Side-chain changes in a nanobody against an S26 family signal peptidase

The surface covered by this nanobody, on an S26 family signal peptidase from Actinomycetota, consists mostly of strands and their adjoining loops, with hydrophobic side chains and accessible backbone lying beside charged residues. All structures here are predicted, and the binding outcomes are computed from their interfaces rather than measured.

Target sequence: MRYGMAVVSGLSMIPTLAPDERLLIRHDGPMVLGDLVIFKRNNQYDIKRIIRIEADGIFAQGDNDLVSTDSRSYGLIPFDDVLGTVTYRLWPKPGRIKQG

Starting nanobody: QVQLVETGGGLVQPGGSLRLSCTASGFPFEFYIMRWVRQAPGKGLEWLSGIMFNGHETTYADSVKGRFTISRDNAKNTLYLQMNSLQPDDTAVYFCAADELKLDDFGFPPHFPAYWGQGTQVTVSS

A model of the two together, with the target as the first chain:
């Protein structure tokens, strides 16, 4: 099982995630609707909620409609750009992340 | 107690090769992005290379692309830098650093790596 850690620094997932929260990421697990997916875009990494999974990619949206730029603007996220999904918040308040 | 310890530096002739190692302890190495950074005499820090915690994504500065190769062994808590075709302007102190993956909608917040090694001297001279 391959895991990593990431730090939230944007606002697109408020109120689900806030800046400075530390997240446990799984690289090799299945993706399901409602998961938080982490992916590469424009030489940076971003996090959004999976709304639907299609044959050639993932349609994902931020939980904060006011500030999220996501698949509604740029379309499907290719599977090859996916780093993994969030399994758990590590800090500051350890626990499961609410499903969407 | 967190430690990052670089080894493998030394004196090498132009065109030669060195392999640097960085051994980590005191933190969960496999959760961090790892990077190599160097500082030439009288100069600022130069970012050289980075490697994702899963080892599959790597980045390189243009100055070293094609000559240097970053790798990691999470079972040994060790980061490596293979340096080939070394030239005198590669002379520097080489540092390893542990960094956190930032999830940026906007890509702007500056950050400084969480942990740094003490550095190892590489000198390329005839």

Numbering is sequential along each chain and follows no antibody scheme. At the start, the binder's CDR1 rests on the target strand around M5, CDR2 reaches target H27, Y45 and L83, and CDR3 hydrogen-bonds to the backbone of target V7 and Y45.

The first design combines E100D and K102I in CDR3 and is expected to reduce affinity. Binder E100 lies against target M5 and V7 and forms a salt bridge with R22, while binder K102 also touches V7. The variant cannot be placed reliably on the target. The shorter aspartate may reach R22 poorly, but the two changes cannot be separated. The starting design is kept.

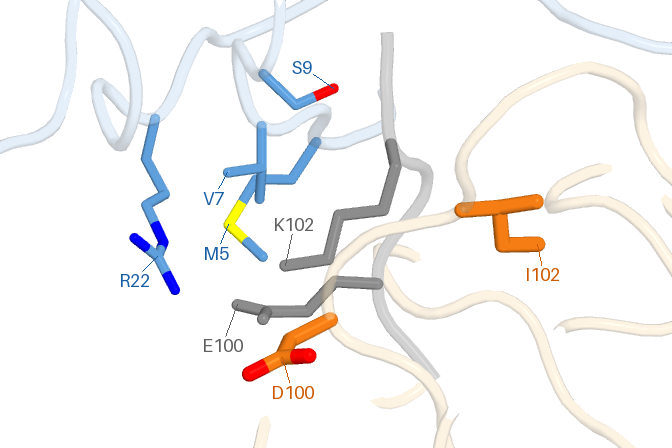
E100D and K102I overlaid on the earlier pose near target M5, V7 and R22, with old side chains gray, new ones orange and target residues blue. Each close-up shows one of several predicted models, with close polar atoms joined by dashes; the text follows the consensus of the predictions, so the two can differ.

F53H, in CDR2, is predicted to diminish binding. The phenylalanine sits against target G4 and H27, whereas the histidine variant has no dependable binding orientation. A more polar ring probably covers the surface over the glycine less favorably, and F53 stays.

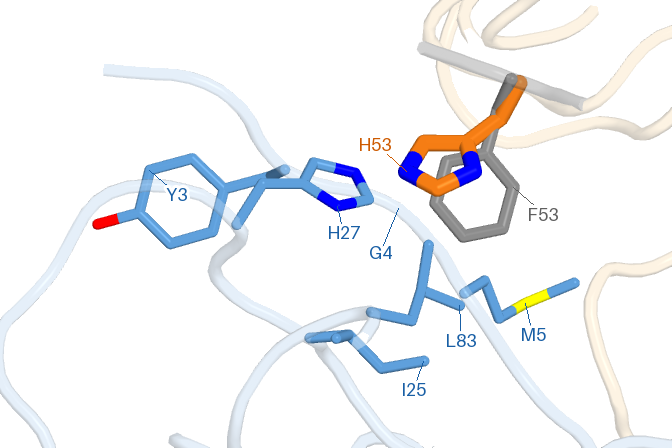
F53H overlaid on the earlier pose beside target G4, I25, H27 and L83.

With G55I in CDR2 and L103Y in CDR3, expected affinity falls. Binder G55 has no consistent partner, but L103 nestles among target A6, V7, I38, Y45 and I47, and its backbone bonds to V7, S9 and G10. The variant's placement is uncertain. Tyrosine may be too bulky for this hydrophobic site, although replacing glycine could also strain CDR2. Neither change is kept.

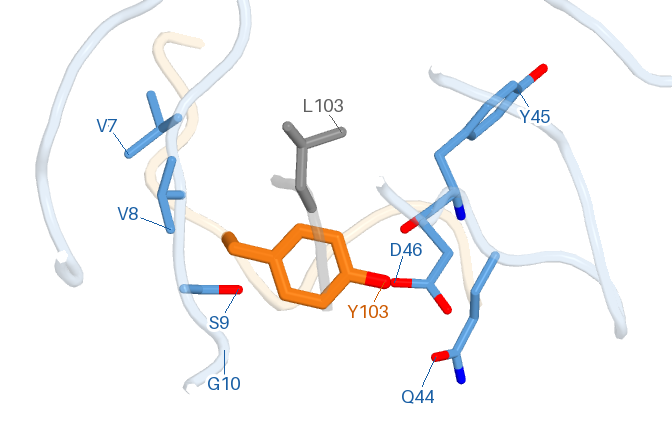
L103Y overlaid on the earlier pose near target V7, S9, G10 and Y45.

The CDR1 change F31H is expected to reduce affinity. Binder F31 contacts target Y3, G4, M5 and L24, and with histidine no reliable complex emerges. This largely nonpolar patch appears to prefer a hydrophobic partner, and the starting design stands.

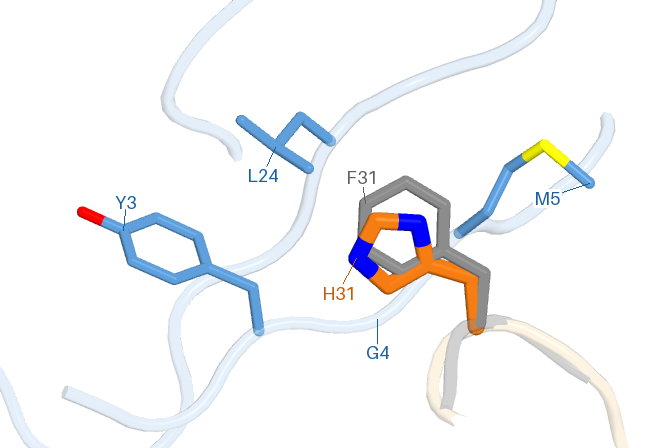
F31H overlaid on the earlier pose against target Y3, G4, M5 and L24.

N54S, in CDR2, leaves predicted binding about the same. Asparagine touches target H27, while serine instead contacts and hydrogen-bonds to target R2. Binder M52 and E57 lose their packing against target Y45 and K40, respectively, which may offset the new bond. The change is not adopted.

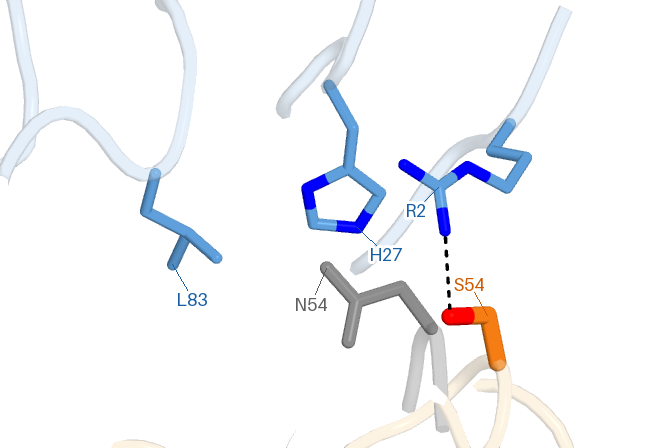
N54S with target R2, H27 and L83.

F31W is predicted to boost binding. Tryptophan retains the contacts with target Y3, G4, M5 and L24, extends to L90 and gains a backbone hydrogen bond with M5. These additions plausibly outweigh the loss of a backbone bond between binder L103 and target G10. This becomes the best design so far.

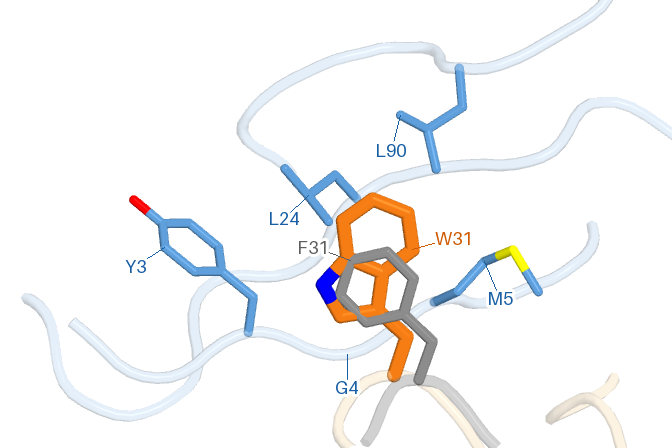
F31W among target Y3, G4, M5, L24 and L90.

Together, the CDR3 changes K102R, D104E and F106S are expected to enhance affinity. Like aspartate, binder E104 bonds to the backbone of target Y45 and lies near the negative D46, but it adds a salt bridge with K48 and hydrogen bonds to S12 and the I47 backbone. Binder R102 still touches target V7, close to the positive R22, and S106 gives up the phenylalanine's contact with target Q44. Binder L103 regains its bond to target G10 and loses one to S9. Glutamate's longer reach is a plausible explanation, though it is not isolated. All three changes are carried forward.

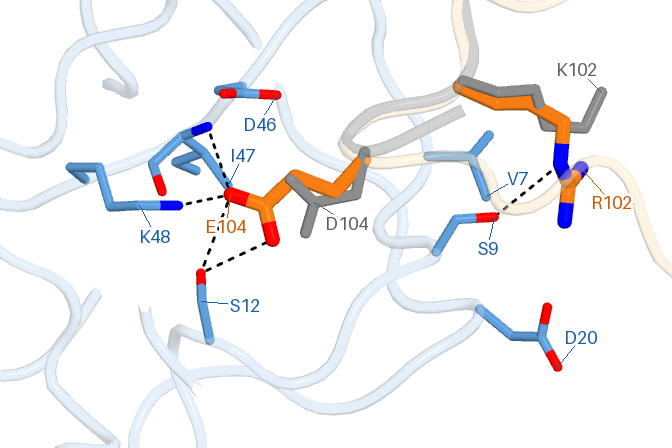
D104E and K102R with target V7, S12, D46, I47 and K48.

M52L, in CDR2, makes little difference to expected affinity. Methionine rests on target Y45, and leucine touches both Y45 and L83. Either hydrophobic side chain seems adequate here, and M52 is retained.

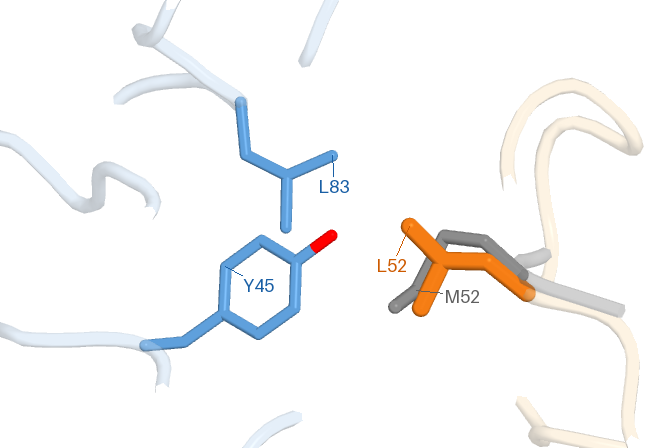
M52L beside target Y45 and L83.

Pairing E100G with R102N is predicted to diminish binding sharply. The salt bridge to target R22 disappears, and both new residues only graze the region around target V7 that their predecessors covered. Binder W31 also loses contact with target G4, M5 and L90, suggesting that trimming these CDR3 side chains unsettles CDR1 as well. The pair is discarded.

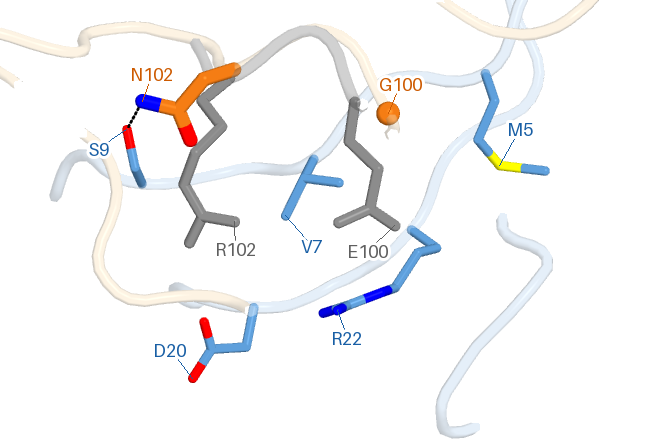
R102N and E100G near target M5, V7 and R22.

A design with M52L, E57T and S106G has roughly unchanged predicted affinity. Binder L52 again adds target L83, and the G106 backbone bonds to target Q44. In CDR2, E57 had a salt bridge with target K40 and a hydrogen bond to Y45, whereas threonine merely brushes Y45. Gains and losses may cancel, and none of these changes is kept.

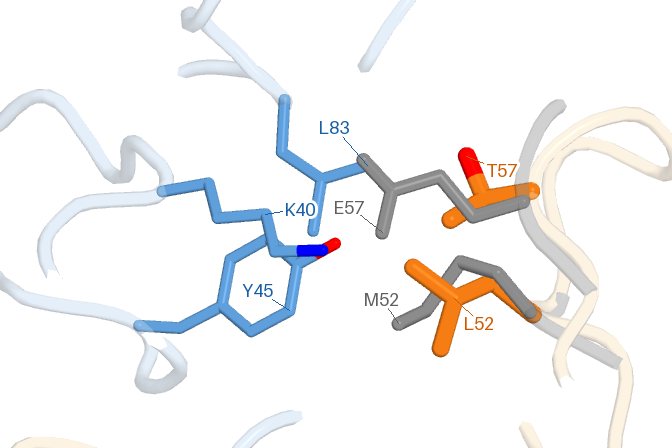
M52L and E57T with target K40, Y45 and L83.

N54L, L101N and E104I together are expected to reduce affinity greatly. Beforehand, binder N54 touches target H27, L101 lies against target A6 and Y45, and E104 engages target S12 and K48. The variant has no trustworthy placement. Putting a polar group on a hydrophobic patch and removing the charge that pairs with K48 could each be costly. The best design so far is unchanged.

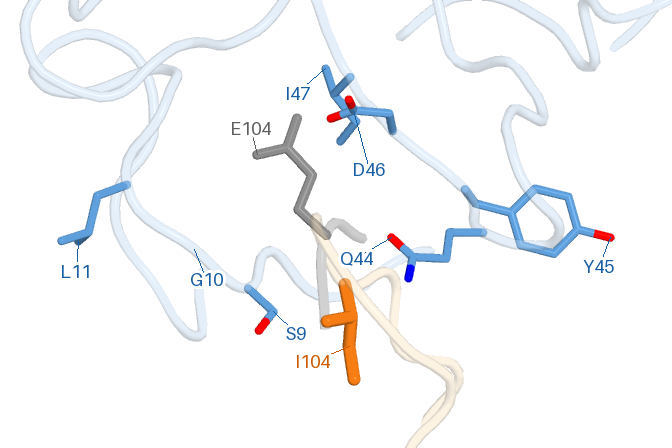
E104I near target S9, G10, Y45, D46 and I47.

Introducing E30I, R102L and E104Y gives a large drop in predicted binding. Binder E30, in CDR1, only skims the target, while R102 covers target V7 and E104 holds its polar network. The new contacts cannot be modelled with confidence. Loss of the salt bridge to target K48 is again a candidate cause, though the accompanying changes may contribute. The design is set aside.

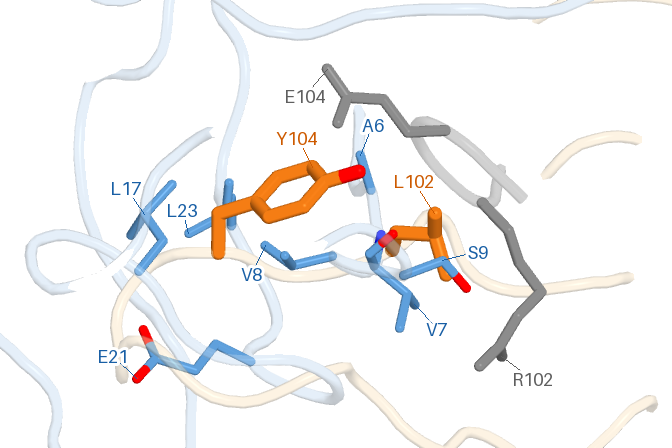
E104Y and R102L overlaid on the earlier pose near target A6, V7, V8 and S9.

W31L with E57D is expected to enhance affinity. Leucine keeps the contacts with target Y3 and G4 and the backbone bond to M5, but gives up packing against M5, L24 and L90. Aspartate keeps the hydrogen bond to target Y45 and loses the K40 salt bridge. These reduced contacts do not explain the gain. Both changes enter the best design so far.

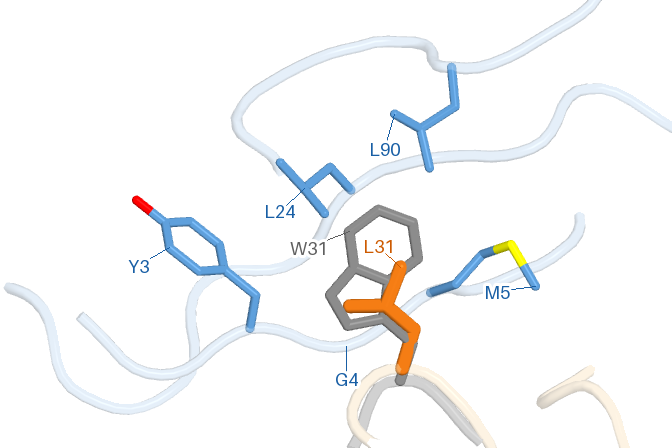
W31L with target Y3, G4, M5, L24 and L90.

R102K and E104D, which restore two starting residues, are predicted to diminish binding. Lysine makes only glancing contact with target V7, where arginine lay firmly. Aspartate loses the links to target S12, I47 and K48 yet remains near the like charge of D46. New backbone bonds from binder D104 and L103 to target S9 apparently do not compensate, so R102 and E104 stay.

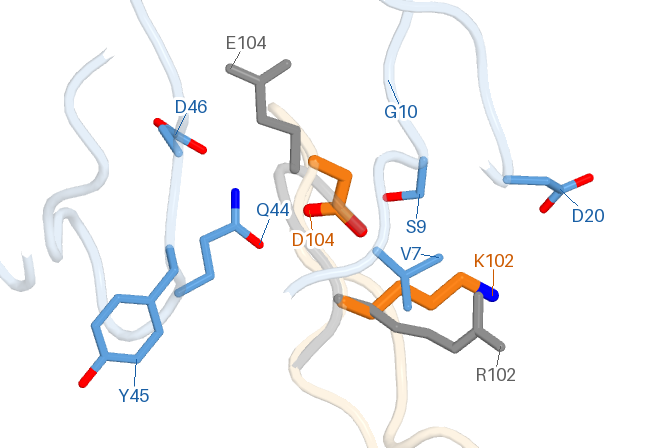
E104D and R102K near target V7, S9, Y45 and D46.

Expected affinity holds about level with E30S, F53W and N54H. Binder position 30 remains peripheral, and H54 touches target H27 as asparagine did. Tryptophan preserves the contacts of F53 with target G4, I25, H27 and L83, adding packing and a hydrogen bond at M5. Elsewhere, CDR3 gains contacts with target G10 and Q44 while binder M52 leaves target Y45. The site seems to tolerate a larger ring, but the changes are not adopted.

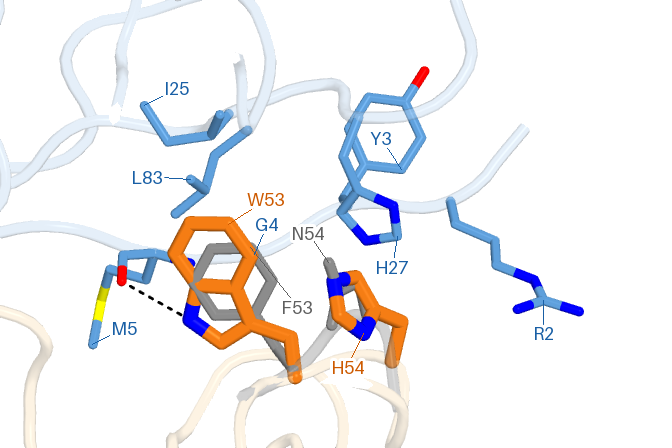
F53W and N54H beside target G4, M5, I25, H27 and L83.

T58K, in CDR2, has no appreciable effect on predicted binding. Neither threonine nor lysine makes lasting contact with the target, which probably accounts for the result. T58 is retained.

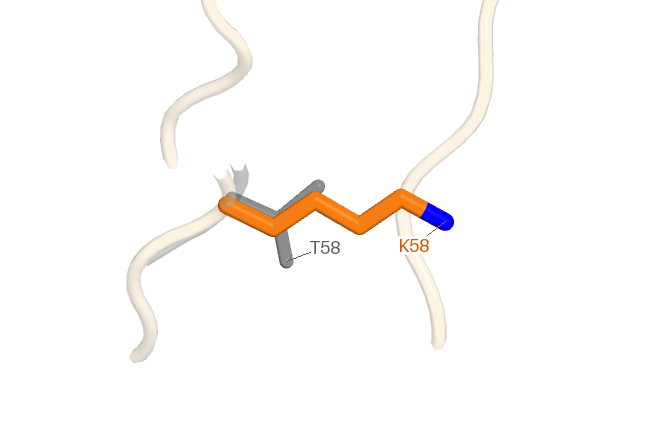
T58K, with no target residue close enough to be drawn.

Combining F53T and R102K is expected to reduce affinity. Threonine still touches target G4 and hydrogen-bonds to H27, but loses the ring's packing against I25, H27 and L83. Lysine again scarcely meets target V7. The backbone of binder N54 gains a bond to H27, while D57 loses its bond to target Y45. Lost packing at either changed position could be responsible, and neither change is kept.

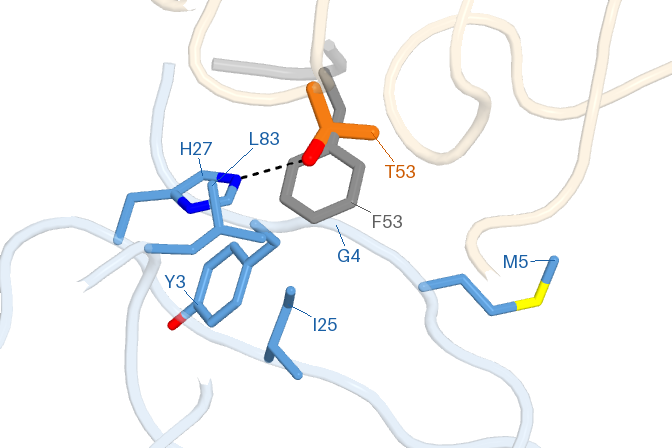
F53T with target G4, I25, H27 and L83.

The best design overall carries F31L, E57D, K102R, D104E and F106S. It has a confidently modelled interface and is predicted to bind far better than the starting nanobody.

Final sequence: QVQLVETGGGLVQPGGSLRLSCTASGFPFELYIMRWVRQAPGKGLEWLSGIMFNGHDTTYADSVKGRFTISRDNAKNTLYLQMNSLQPDDTAVYFCAADELRLEDSGFPPHFPAYWGQGTQVTVSS

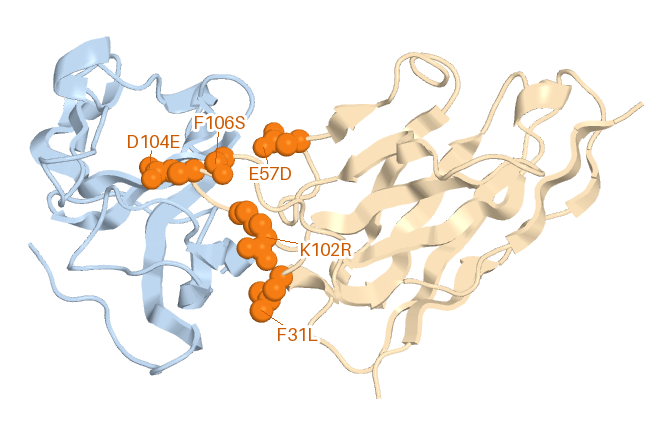
The whole final complex, with the target pale blue, the binder pale orange and side chains that differ from the start shown as orange spheres.

For this target, the predictions favor an interface built on binder residues 100 to 104. L101 and L103 supply aliphatic side chains for the surface around target A6 and Y45 while their backbone pairs with V7. Glutamates at 100 and 104 reach target R22 and K48, and arginine at 102 covers target V7 despite the nearby positive charge. These preferences rest on combined changes, so each residue's share is uncertain.

Outside CDR3, the predictions favor a hydrophobic residue at binder position 31, such as leucine or tryptophan, and a large, mostly nonpolar aromatic ring at 53. Methionine or leucine suits 52, an acidic residue at 57 can hydrogen-bond to target Y45, and 54, 58 and 106 allow some variation. They disfavor histidine at 31 or 53, as well as designs that shorten E100, replace R102, make 53 or 101 small and polar, put tyrosine at 103, or shorten or neutralize E104.